# Mutating a nanobody against TusB

The target is the archaeal sulfurtransferase complex subunit TusB: MSTLFVIGRPLETETVLATMEGLVAKGEEVHVIFVQGGVVNAADEKLMRRMSFASSLSCLDADAEVIDGVKRVDYLGWVRLIEECEKMVSWT

The starting nanobody, numbered sequentially along its chain: QVQLVESGGGLVQAGGSLRLSCAASGYTSSIYQMGWFRQAPGKEREGVAAMFFGIDLILYADSVKGRFTISRDKGKNTVYLQMDSLKPEDTATYYCAAVLVNRGGRPSVQWGQGTQVTVSS

Every structure and outcome here comes from prediction, and no binding was measured.

## CDR1 and CDR2 at the Y75 helix

What do G35->H in CDR1 and L59->E in CDR2 do? Computed binding goes down sharply. G35 was grazing the target's Y75, and L59 lay against its L60. The variant has no reliable pose, but crowding Y75 and putting a charge beside a leucine are both plausible costs.

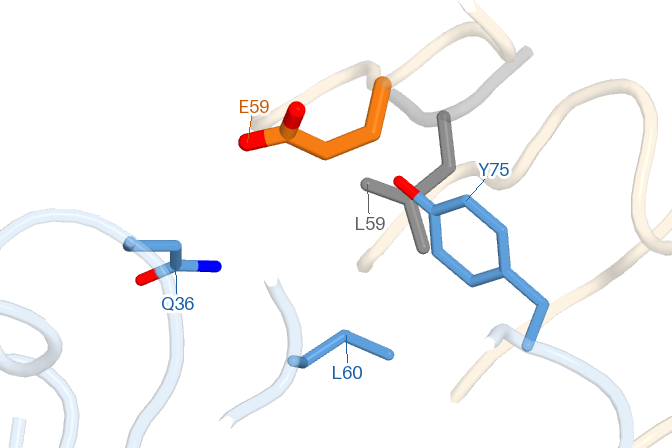
L59->E near the target's Q36, L60 and Y75, with the old side chain gray, the new one orange and target residues blue. These views use one predicted model apiece and draw its polar contacts as dashes; the description keeps to bonds found in a majority of the models.

How about G35->N with G105->L in CDR3? Predicted affinity decreases. G105 made a backbone hydrogen bond with the target's M88, which leucine could in principle keep. Asparagine may be too large beside the target's Y75, though the uncertain pose leaves this open.

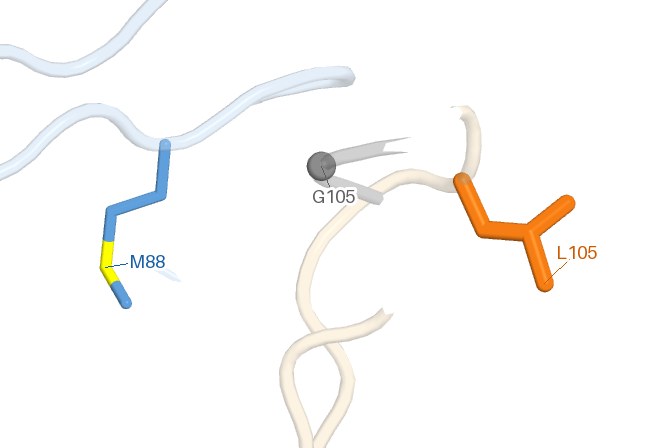
G105->L near the target's M88, with the variant laid onto the earlier pose.

What follows from Y32->K in CDR1, with A50->L and L59->R in CDR2? The modelled interface deteriorates badly, leaving no dependable pose. Y32 packed against the target's W78 and M88 and hydrogen-bonded to its S90, while A50 met its Y75. Lysine and arginine probably replace the nonpolar surfaces of Y32 and L59 poorly.

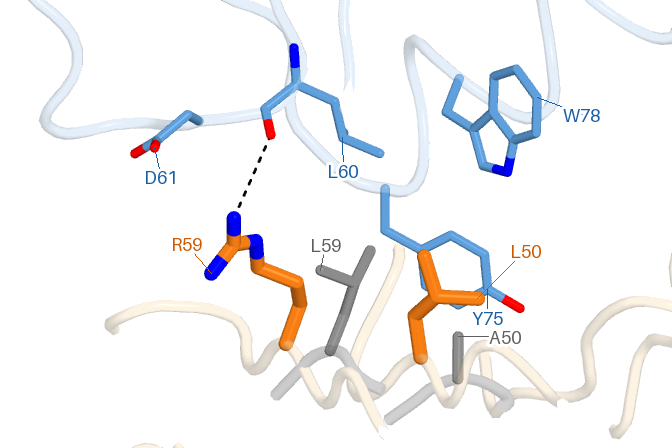
L59->R and A50->L near the target's L60, D61, Y75 and W78.

What if G35->N is paired with L57->A in CDR2? Computed binding drops steeply, and the nanobody cannot be placed with confidence. L57 rested on the target's Q36, which alanine may be too short to reach, and position 35 again gains a side chain next to the target's Y75.

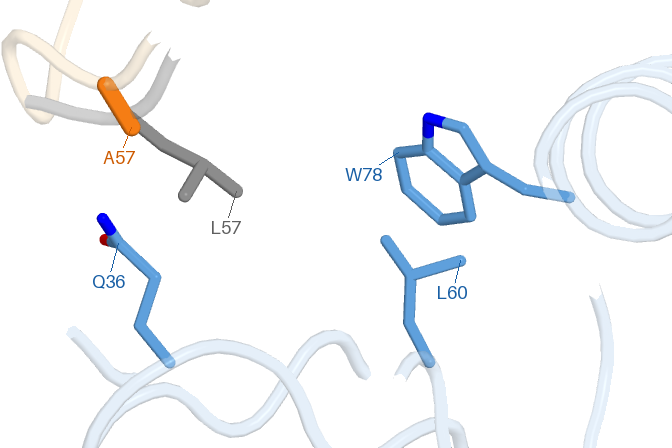
L57->A near the target's Q36, L60 and W78.

## CDR3 and the M88 strand

How do Y32->I and P107->W fare? Predicted affinity decreases greatly, with no trustworthy pose. P107, in CDR3, nestled against the target's I82, K87 and M88, where tryptophan may not fit. Isoleucine at 32 also lacks tyrosine's ring and hydrogen-bonding hydroxyl.

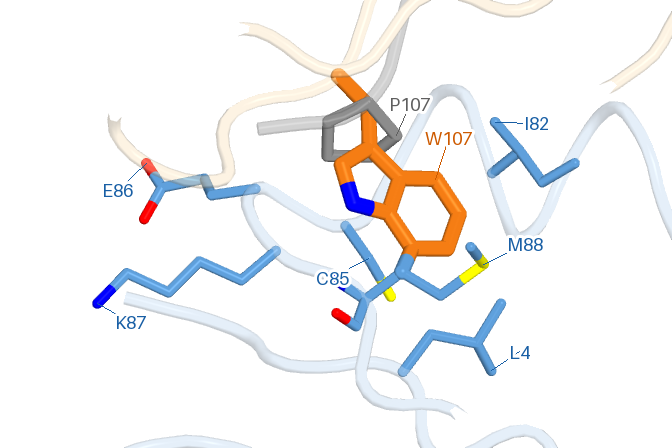
P107->W near the target's L4, I82, C85, E86, K87 and M88.

And the CDR3 neighbours G105->R and R106->L? The modelled interface deteriorates severely, and the pose becomes uncertain. G105 bonded to the backbone of the target's M88, while R106 only brushed its E86 and K87. Shifting the positive charge might disturb this pairing.

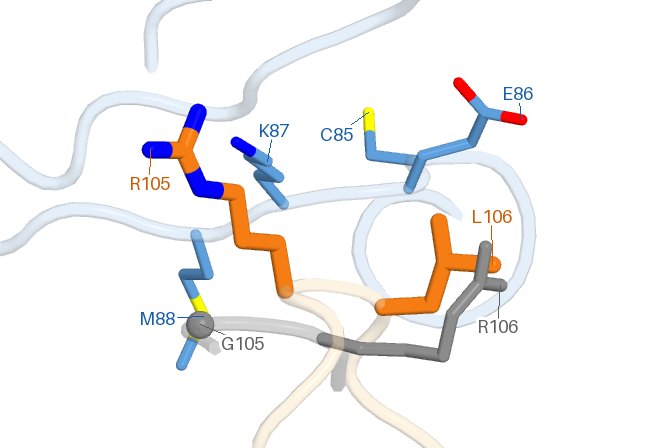
G105->R and R106->L near the target's C85, E86, K87 and M88, with the variant laid onto the earlier pose.

What comes of F53->Y in CDR2 and G104->S in CDR3? Computed binding goes up substantially, and this becomes the working design. Each mutation adds a hydroxyl, yet position 53 still has no stable target contact and 104 still just skims the target's K87. These contacts do not explain the gain.

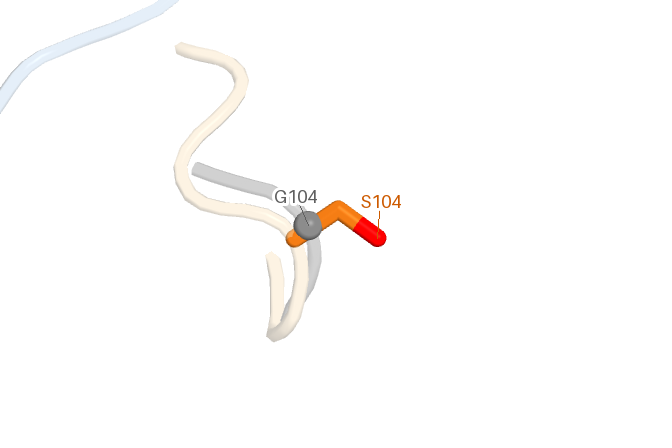
G104->S, with no target residue close enough to be drawn.

## Around Y75 and W78

What happens with A50->I, L59->M and G105->I? Predicted affinity falls far below that of the working design. These positions met the target's Y75, L60 and M88 respectively, and now no pose is convincing. Isoleucine branches close to the backbone and may be awkward at 50 or 105.

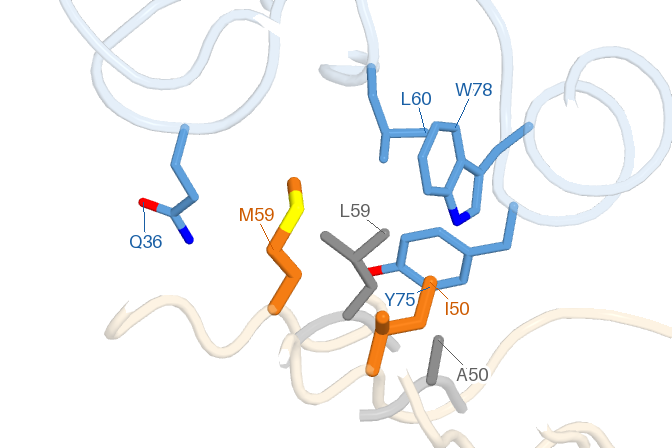
L59->M and A50->I near the target's Q36, L60, Y75 and W78.

What about G35->P with F52->L in CDR2? Computed binding goes down heavily, without a reliable pose. In the working design, G35's backbone hydrogen-bonds to the target's Y75, and F52 packs against its L60 and W78. Proline has no amide hydrogen and restricts the backbone, so it may break that bond.

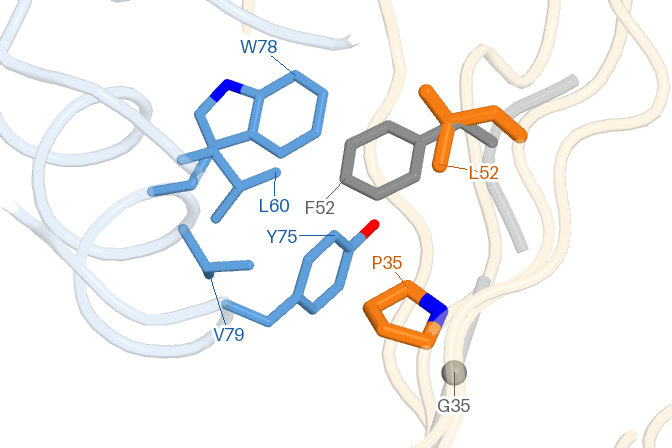
F52->L and G35->P near the target's L60, Y75, W78 and V79.

Where do A50->L and P107->H lead? The modelled interface deteriorates greatly, and the placement is unresolved. Leucine adds branched bulk where A50 touched the target's Y75. Histidine's polar ring may suit the target's I82 and M88 less well than compact proline did.

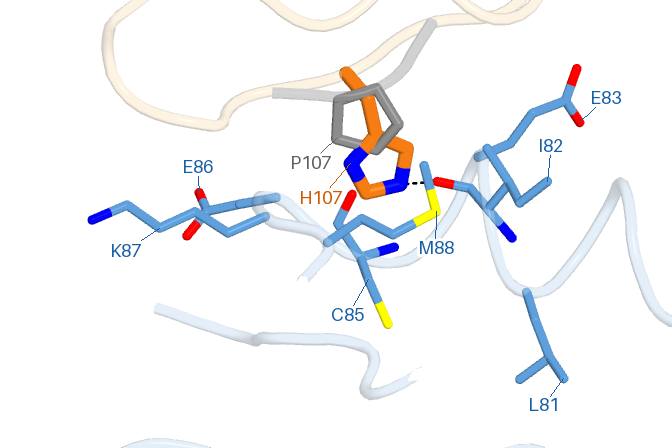
P107->H near the target's L81, I82, E83, C85, E86, K87 and M88.

What is the effect of V99->L and S104->D, both in CDR3? Predicted affinity decreases sharply, again with no dependable pose. V99 packed against the target's I82, and a longer side chain may overfill that spot. Aspartate might have attracted the target's K87, which S104 grazed, but no net benefit appears.

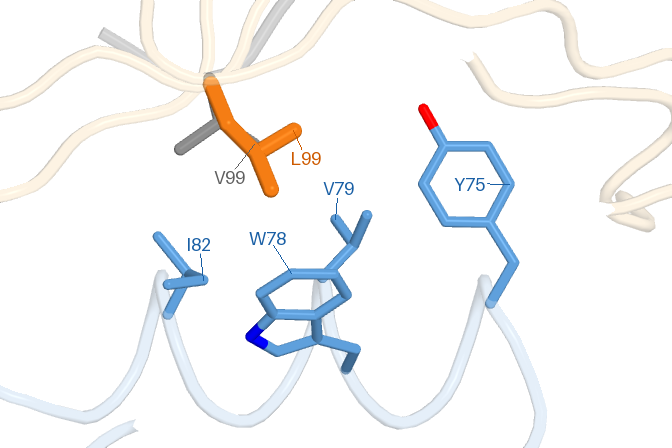
V99->L near the target's Y75, W78, V79 and I82.

How does the design respond to A50->V and L57->R? Computed binding goes down a long way, and the pose is unclear. Valine brings branching beside the target's Y75, while arginine puts a charge where leucine lay on its Q36. Either could be responsible.

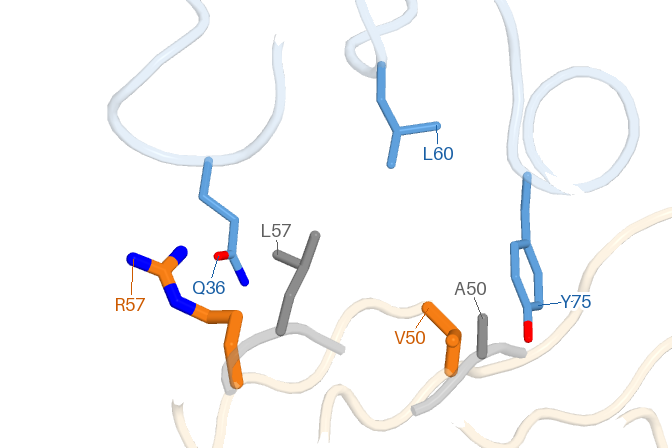
L57->R and A50->V near the target's Q36, L60 and Y75.

## Spanning helix and strand

What do Q33->A in CDR1 and G105->F change? Predicted affinity decreases. F105 keeps the backbone bond to the target's M88 and reaches its V89, while the nanobody's F52 and I55 pick up the target's Y75 and W78 respectively. However, A33 gives up glutamine's packing and hydrogen bond with Y75, G35 loses its bond to the same tyrosine, and Y32 leaves W78. The CDR1 losses seem to outweigh the gains.

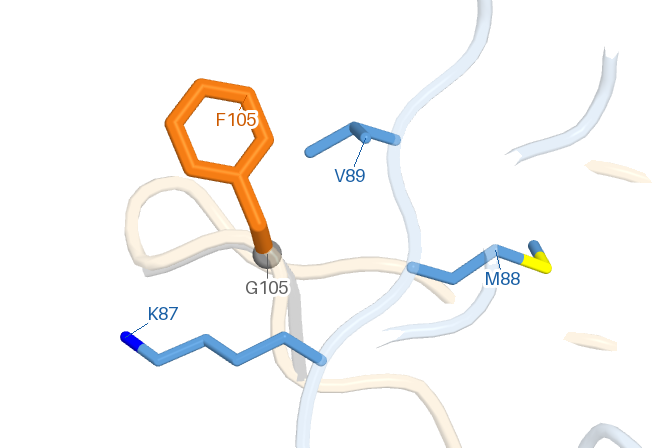
G105->F near the target's K87, M88 and V89.

What results from F52->M, G105->L and P107->V together? The modelled interface improves, giving a new working design. M52 stays on the target's W78 and trades its L60 for Y75, and L105 preserves the backbone bond to its M88. V107 retains proline's packing and adds a backbone hydrogen bond with the target's E86, plausibly through the amide hydrogen that proline lacks. The gain belongs to the combination, and comes despite Q33 losing its hold on Y75.

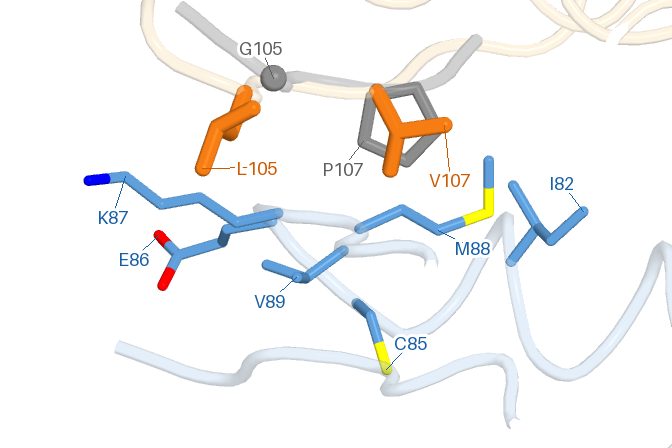
P107->V and G105->L near the target's I82, C85, E86, K87, M88 and V89.

What do Q33->L and L57->S bring? Computed binding goes down. L33 packs on the target's Y75, which Q33 had been only grazing. The nanobody's L59 also reaches that tyrosine, whose backbone bond partner switches from G35 to A49. But little S57 scarcely meets the target's Q36, and losing leucine's packing there may outweigh the new contacts.

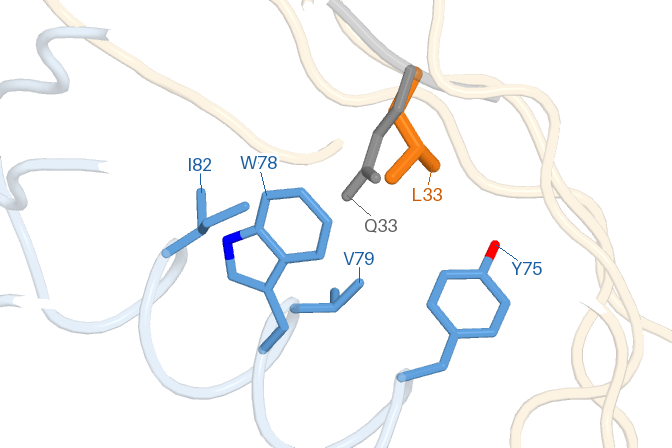
Q33->L near the target's Y75, W78, V79 and I82.

What if the working design takes M52->F, L105->F and V107->P? The modelled interface deteriorates strongly. F52 holds the target's W78 but not its Y75, and F105 keeps the bond to its M88. P107 packs as valine did but loses the bond to the target's E86. Q33's grip on Y75 returns without rescuing the design, suggesting that the lost contacts matter more.

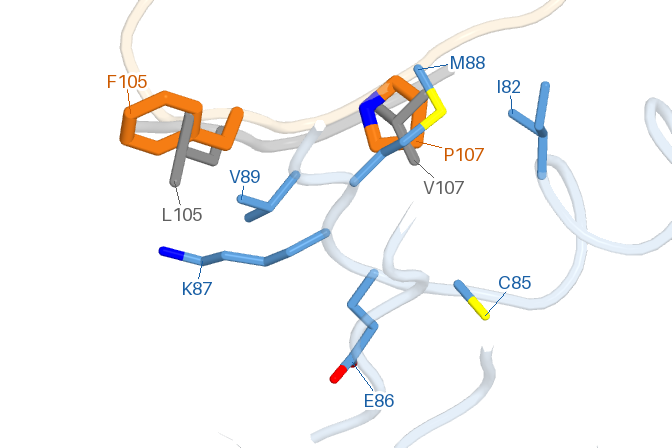
V107->P and L105->F near the target's I82, C85, E86, K87, M88 and V89.

How do A50->M and I58->T, both in CDR2, turn out? Predicted affinity increases, and both are kept. Where alanine met only the target's Y75, methionine also reaches its W78. A flexible, unbranched chain may settle against these rings better than leucine, isoleucine or valine. Position 58 has no stable target contact before or after, though a contribution from threonine cannot be excluded.

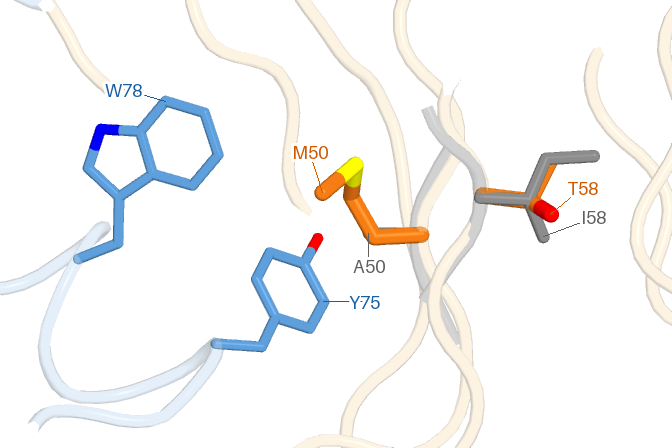
A50->M and I58->T near the target's Y75 and W78.

## What TusB wants from a binder

The best design carries A50->M, F52->M, F53->Y, I58->T, G104->S, G105->L and P107->V. Its computed binding is far above that of the start, and its pose is predicted with confidence.

Its sequence: QVQLVESGGGLVQAGGSLRLSCAASGYTSSIYQMGWFRQAPGKEREGVAMMMYGIDLTLYADSVKGRFTISRDKGKNTVYLQMDSLKPEDTATYYCAAVLVNRSLRVSVQWGQGTQVTVSS

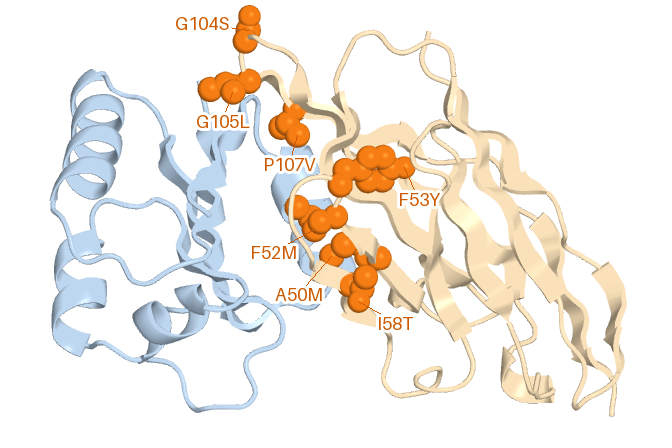
The whole final complex, with the target pale blue, the nanobody pale orange and the mutated side chains as orange spheres.

The predictions favor mostly nonpolar cover for the target's helix. In the nanobody, that means flexible M50 and M52 on the target's W78, with M50 also on Y75, aromatic framework residues F37 and W111 on V79, and compact V99 and V109 on I82. W111 also hydrogen-bonds to the target's E83. Leucines at 57 and 59 suit the target's Q36 and L60.

Along the target's strand, they favor the nanobody's Y32 bonding to S90, and backbone pairing from L105 to M88 and from V107 to E86. Position 107 appears to need a small nonpolar residue with a free amide.

Mutations were always combined, so the cautions are tentative. The predictions argue against replacing the nanobody's G35 or Y32, branched side chains at 50, charges at 57 or 59, shortening L57, and aromatic rings or a return to proline at 107.